# Nanobody swaps against a thiamine-binding protein domain

The target was a thiamine-binding protein domain-containing protein from the Bacteroidota/Chlorobiota group.

Target sequence: MDEKVISAEVSFIPIETNNYFEDVNEVLQIIKNAGIQYEINSFSTIVFGEKTKVFGLLRTIFDAMDVNSKFILVAKISNTCGCKIKN

Starting nanobody (both chains are numbered sequentially): EVQLAESGGGLVEPGGSLRLSCAASGRGFSIVRLGWGRQAPGKQRELVATIFGSGRTNYVDSVKGRFTISRDNAKNTVYLQMNSLKPEDTAVYYCNALWTDGNLGTYYSWGQGTQVTVSS

All structures and effects here came from a structure prediction model, not from measurement, and real binding may differ.

## Trial 1: F52→L/L98→N/N103→Y

With F52→L/L98→N/N103→Y, the nanobody's predicted association with the target deteriorated sharply, and the model could no longer place it reliably. In the starting design, F52 in CDR2 lay against the target's E26, A64 and M65, while L98 in CDR3 rested on D63 and A64. N103, also in CDR3, only grazed the target's T52 and K53. Shrinking one greasy side chain and making another polar may have stripped the cover from A64, though no single swap could be blamed.

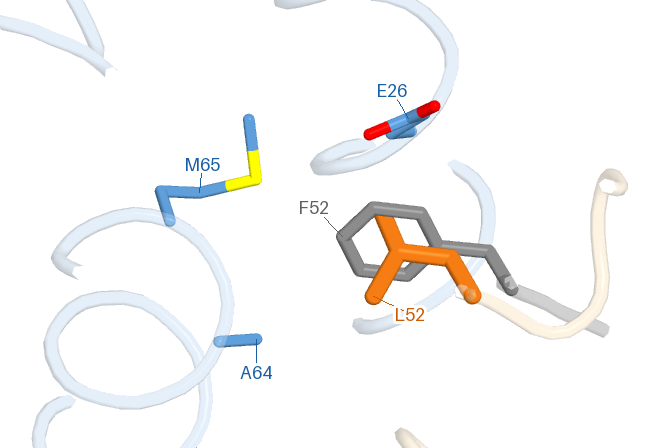
F52→L beside the target's E26, A64 and M65, with the old side chain in gray, the new one in orange and target residues in blue. These views use one predicted model apiece and draw its polar contacts as dashes; a bond that most other predictions lack is treated as absent in the text.

## Trial 2: S54→T

The binder bearing S54→T was predicted to stick far worse than its parent, still the starting design. S54 in CDR2 had formed a hydrogen bond with the target's E26; with threonine, no dependable complex emerged. Threonine keeps the hydroxyl but adds a methyl branch, so this spot may have had little room for anything beyond serine.

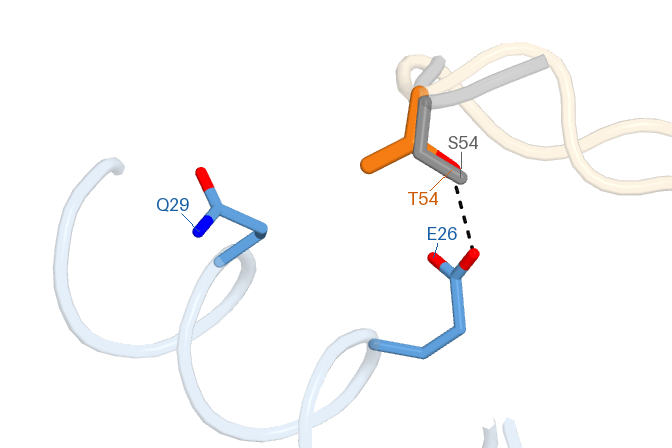
S54→T with the target's E26 and Q29.

## Trial 3: Y108→R

The Y108→R variant showed essentially unchanged predicted binding and was not kept. Tyrosine at this CDR3 position only brushed the target's D63, and arginine did the same. Opposite charges can form a salt bridge, but none appeared here. Elsewhere, the binder's L104 picked up a contact with the target's L57, to no clear benefit.

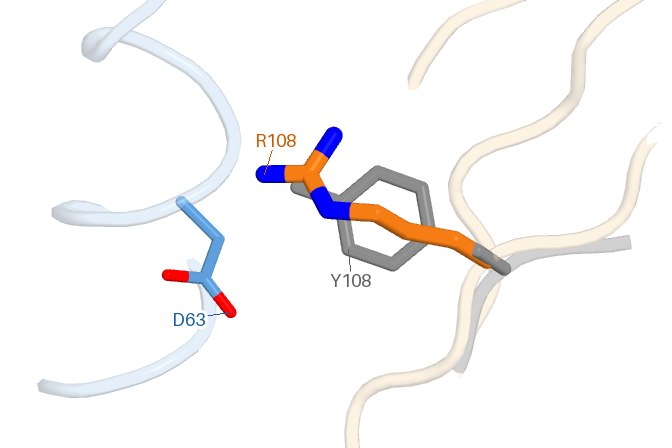
Y108→R near the target's D63.

## Trial 4: G53→A

With G53→A, the modelled association improved, and this design became the parent. The CDR2 glycine had made glancing contact with the target's E26, and alanine had no consistent contact at all, so contacts did not explain the gain. Alanine restricts the backbone more than glycine does, and it may have steadied the loop between the binder's F52 and S54.

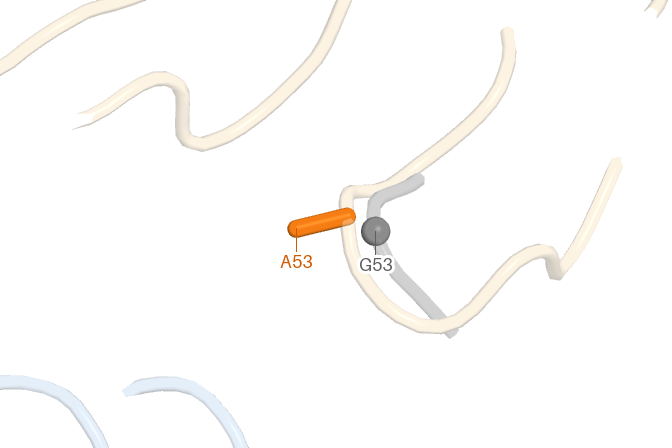
G53→A, with no target residue close enough to be drawn.

## Trial 5: N103→S/L104→F

The binder bearing N103→S/L104→F was expected to hold the target much less well than the parent. In CDR3, L104 had nestled against the target's A34, K53 and G56, whereas phenylalanine met T52 and F55 instead. Serine at 103 remained marginal, skimming the target's T52 and G56.

The changes spread along the loop. The binder's T100 lost contact with the target's T60, and its T106 lost both a contact with R59 and a hydrogen bond to the T60 backbone. The loop appeared to have been displaced.

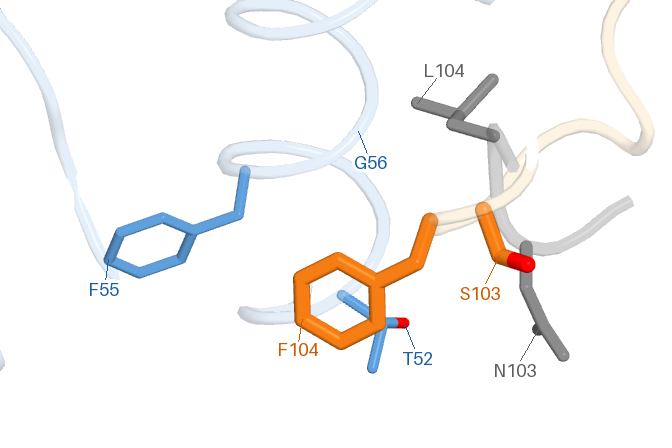
L104→F and N103→S with the target's T52, F55 and G56, the old binder laid onto the new pose.

## Trial 6: L104→F

The L104→F variant showed much poorer predicted binding, so this swap was damaging even without N103→S. Of leucine's partners on the target, phenylalanine kept only K53, giving up A34 and G56. The binder's T106 again lost its contact with R59 and its hydrogen bond to the T60 backbone. The recess by the target's small A34 and G56 probably suited leucine's shape better than a broad, rigid ring.

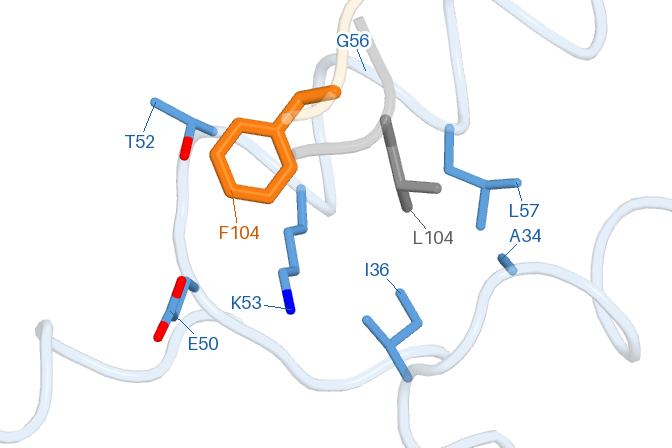
L104→F among target residues including A34, I36, K53, G56 and L57.

## Trial 7: V32→M/L98→E/L104→Y

With V32→M/L98→E/L104→Y, the computed association fell away steeply, leaving no trustworthy binding arrangement. V32 in CDR1 had sat against the target's I30 and T60, and methionine is considerably longer. Glutamate at 98 put a negative charge where leucine had touched the target's acidic D63. Tyrosine at 104 brought another ring to the place where phenylalanine had fared badly. Any of these could have contributed.

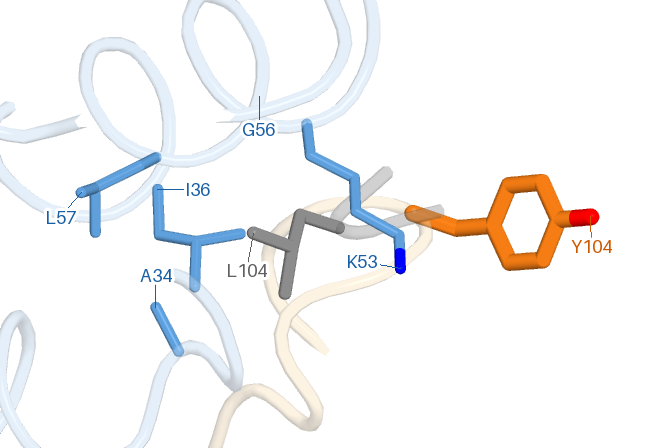
L104→Y with the target's A34, I36, K53, G56 and L57.

## Trial 8: L98→F

The binder bearing L98→F was predicted to stick far less well than the parent. Phenylalanine still lay against the target's D63 and A64, and CDR3 even gained contacts: L104 reached the target's F55, and both T106 and the L104 backbone hydrogen-bonded to R59.

The losses came outside that loop. The binder's V32 left the target's T60, its R33 lost a hydrogen bond to the D63 backbone, and its framework residue L47 parted from V67. The larger ring may have acted as a wedge, tilting the nanobody off these supports.

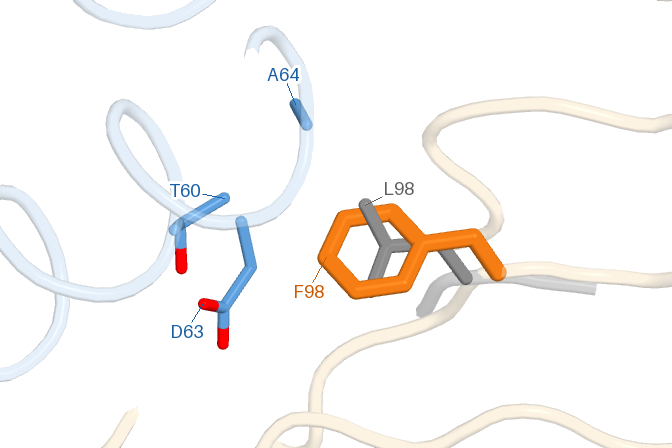
L98→F with the target's T60, D63 and A64.

## Trial 9: N103→H/L104→I

The N103→H/L104→I variant showed far weaker predicted binding, and its position on the target became uncertain. Isoleucine matches leucine in size but branches closer to the backbone, which could have spoiled the fit against the target's A34, K53 and G56. Histidine added a ring where asparagine had hardly met the target. The two effects could not be separated.

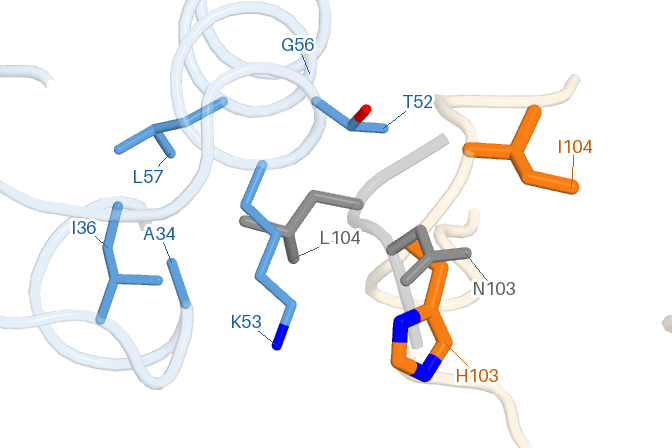
L104→I and N103→H near the target's A34, T52, K53 and G56, the variant laid onto the earlier design's pose.

## Trial 10: N103→W

With N103→W, the predicted association deteriorated badly, and the model found no convincing way to dock the binder. Asparagine's faint contact with the target's T52 and K53 offered little explanation. Tryptophan may have been too bulky, or asparagine may have supported a turn that positioned the binder's L104. A light contact evidently did not make a position free to change.

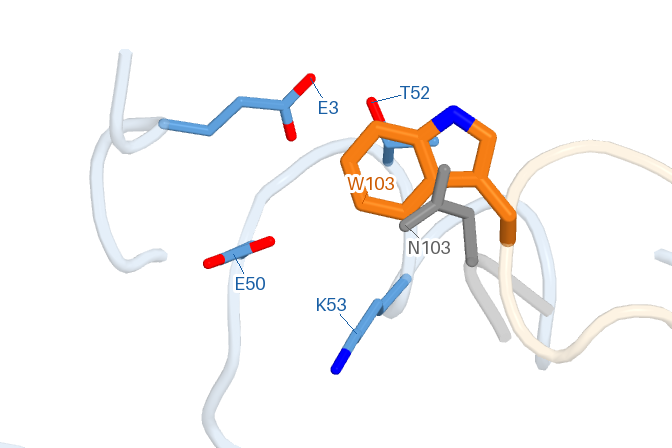
N103→W with the target's E3, E50, T52 and K53.

## Trial 11: R33→A/T100→N

The binder bearing R33→A/T100→N was expected to grip far more weakly than the parent, and no reliable complex was modelled. R33 in CDR1 had hydrogen-bonded to the backbone of the target's D63 and A64 while leaning on V67. Arginine is well suited to reaching backbone carbonyls, which alanine's side chain cannot do. That loss was a plausible cause, but the binder's T100, which had touched the target's T60, changed too.

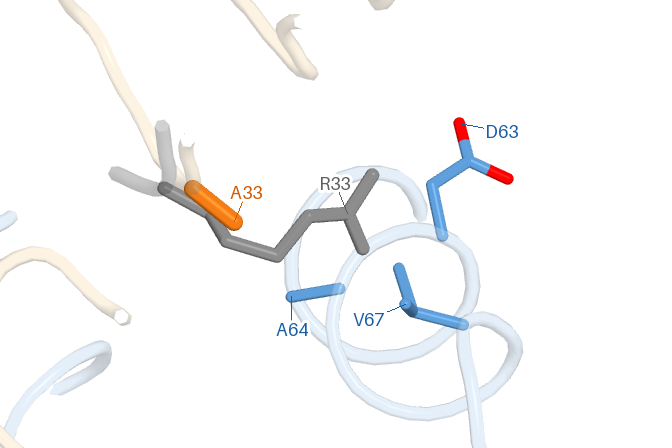
R33→A with the target's D63, A64 and V67.

## Trial 12: V32→A/F52→L/Y108→R

The V32→A/F52→L/Y108→R variant showed much poorer computed binding, with no well-defined placement. In this parent, Y108 rested against the target's D63, but arginine there had been harmless in the starting design. Suspicion therefore fell more on the other swaps, which both removed hydrophobic bulk: position 32 from the target's I30 and T60, and position 52 from E26, A64 and M65.

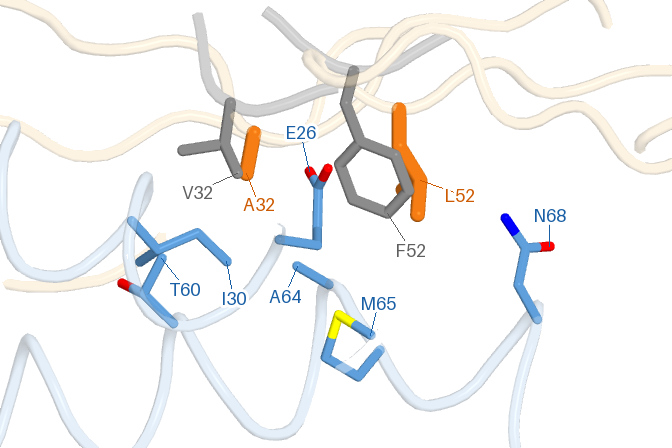
F52→L and V32→A with target residues including E26, I30, T60, A64 and M65.

## Trial 13: T100→L/G102→D

With T100→L/G102→D, the modelled association deteriorated, plainly though not drastically. Leucine kept threonine's contact with the target's T60. Aspartate, like the CDR3 glycine it replaced, only skimmed the target's K53 and formed no salt bridge. The binder's T106 even gained a hydrogen bond to the backbone of the target's G56, so the contacts left the decline unexplained.

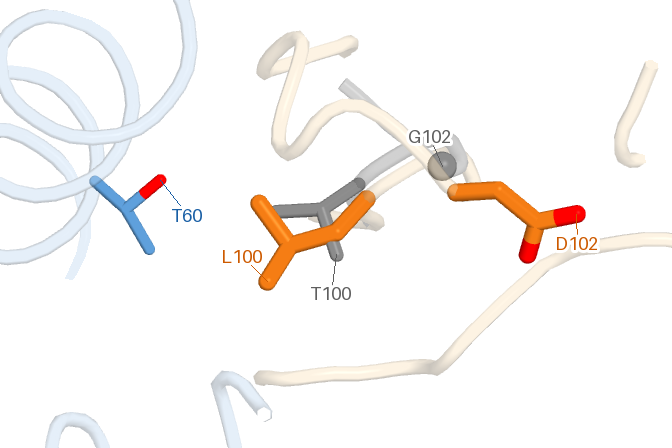
T100→L and G102→D with the target's T60.

## Trial 14: V32→H

The binder bearing V32→H was predicted to stick much worse than the parent, and the model could not settle on a complex. Histidine placed a larger, polar ring where valine had met the target's I30 and T60. Together with the earlier methionine and alanine variants, this suggested a snug hydrophobic site sized for valine, although only histidine was tested alone.

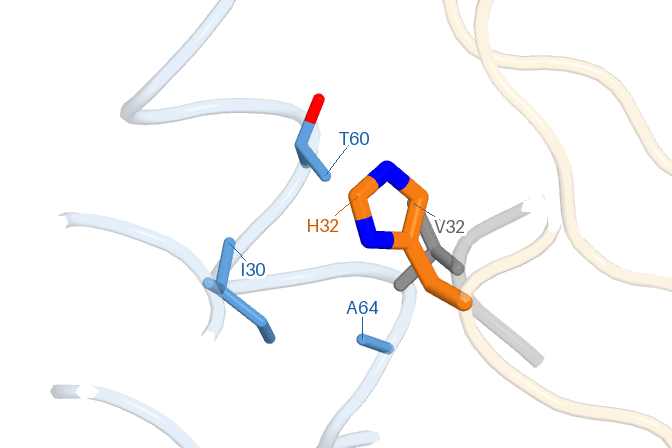
V32→H with the target's I30, T60 and A64.

## Trial 15: S54→K/T100→N/Y108→F

The S54→K/T100→N/Y108→F variant showed a large drop in predicted binding and could not be positioned with confidence. Lysine might in principle pair with the target's E26, but it replaced serine's short hydrogen bond with a long side chain where even threonine had been costly. Asparagine at 100 and phenylalanine at 108 also altered residues touching the target's T60 and D63, respectively, so the cause stayed open.

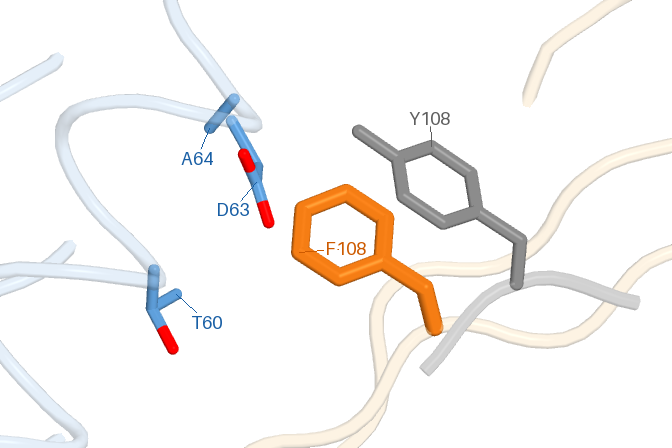
Y108→F with the target's T60, D63 and A64.

## Trial 16: F52→Y/T100→Y

With F52→Y/T100→Y, the predicted association improved, and both swaps joined G53→A in the new parent. Y52 preserved the ring's contacts with the target's E26, A64 and M65 while adding hydrogen bonds to N68 and the A64 backbone. Y100 traded threonine's contact with the target's T60 for a hydrogen bond to the backbone of N33.

Meanwhile the binder's N58 gained a hydrogen bond to the target's N68 and its L104 reached I36, though V32 slipped off T60. Both tyrosines seemed to benefit from carrying a hydroxyl far enough to find polar partners, but neither could be credited alone.

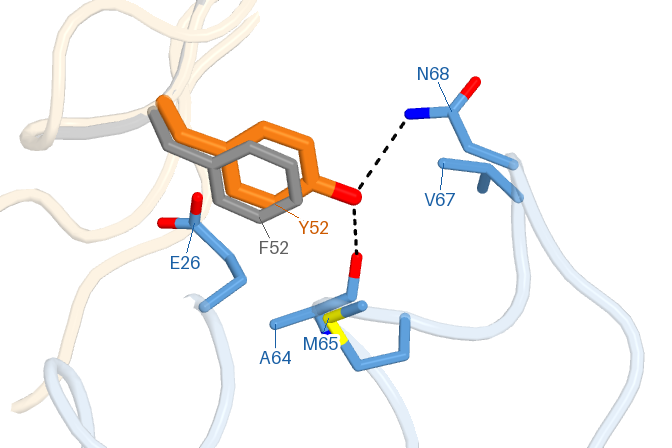
F52→Y with the target's E26, A64, M65, V67 and N68.

## Trial 17: N58→H/G102→D

The binder bearing N58→H/G102→D was expected to stick about as well as the parent and was not carried forward. Histidine, another polar side chain, reproduced this CDR2 asparagine's contact and hydrogen bond with the target's N68. Aspartate at 102 again only grazed the target's K53. Its apparent tolerance here hinted that T100→L had been the costlier swap in trial 13, although the parents differed.

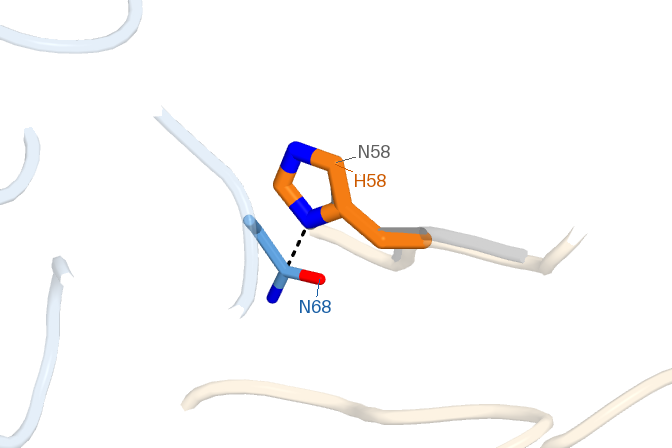
N58→H beside the target's N68.

## Trial 18: L34→M/N58→H/Y108→E

The L34→M/N58→H/Y108→E variant showed better predicted binding, and all three swaps were kept. Neither leucine nor methionine at CDR1 position 34 made lasting contact with the target. H58 stayed against the target's N68 but without the hydrogen bond, and E108 gave up tyrosine's contact with D63. The binder's Y100, however, now also lay against the target's T60.

The swapped residues themselves gained no contacts, so they may have acted indirectly, through the nanobody's internal packing or the set of CDR3. Their separate contributions remained unknown.

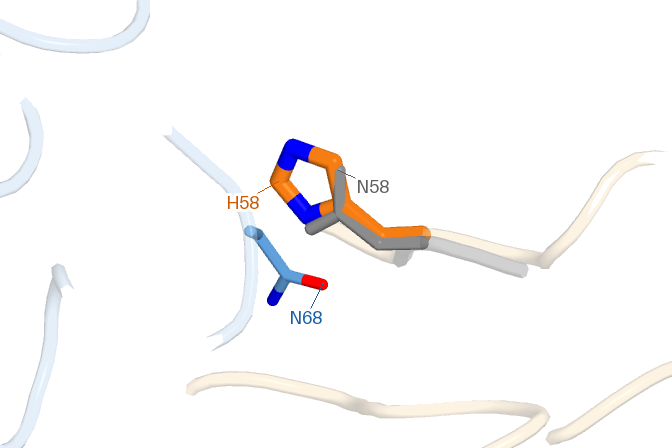
N58→H with the target's N68.

## The final design

The best design overall carried L34→M/F52→Y/G53→A/N58→H/T100→Y/Y108→E. It was predicted to bind far better than the starting nanobody, with a confidently modelled interface.

Final sequence: EVQLAESGGGLVEPGGSLRLSCAASGRGFSIVRMGWGRQAPGKQRELVATIYASGRTHYVDSVKGRFTISRDNAKNTVYLQMNSLKPEDTAVYYCNALWYDGNLGTYESWGQGTQVTVSS

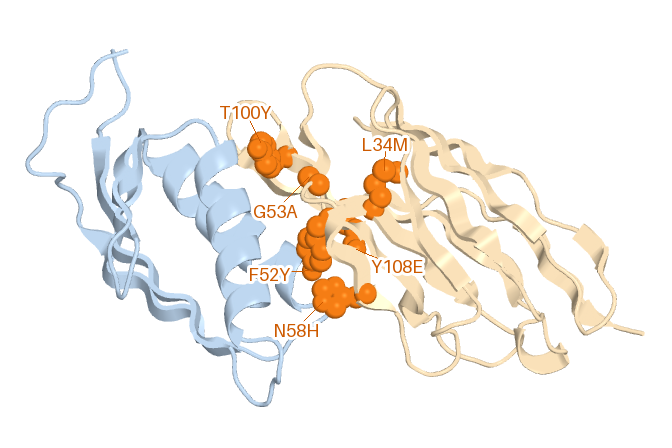
The whole final complex, with the target in pale blue, the binder in pale orange and side chains that differ from the start as orange spheres.

## What this target wants from a binder

The predictions favored closely fitted aliphatic side chains along a mostly helical target surface: valine at binder position 32 against I30 and T60, leucine at 98 against D63 and A64, and leucine at 104 against A34, K53 and G56. They also favored tyrosines at 52 and 100, introduced together. The first covered the target's E26, A64 and M65 and bonded to N68 and the A64 backbone, while the second linked T60 with the N33 backbone.

Polar anchors completed the modelled interface. The binder's R33 held the backbone of the target's D63 and A64, its S54 bonded to E26, and its T106 bonded to T60 and the G56 backbone. Its R56 formed salt bridges with the target's E22 and D23, while L47 met V67 and T50 bonded to N68. Positions 47, 50, 56 and 106 were never varied, so their importance was inferred from contacts alone. Alanine was preferred to glycine at binder position 53, and positions 58 and 108 accepted more than one kind of side chain.

The predictions argued most clearly against histidine at 32, phenylalanine at 98 or 104, threonine at 54 and tryptophan at 103. Variants that shrank residue 52 or removed R33 also fared poorly, though always alongside other swaps. Overall, the model favored keeping the compact hydrophobic contacts intact and adding hydrogen bonds around them.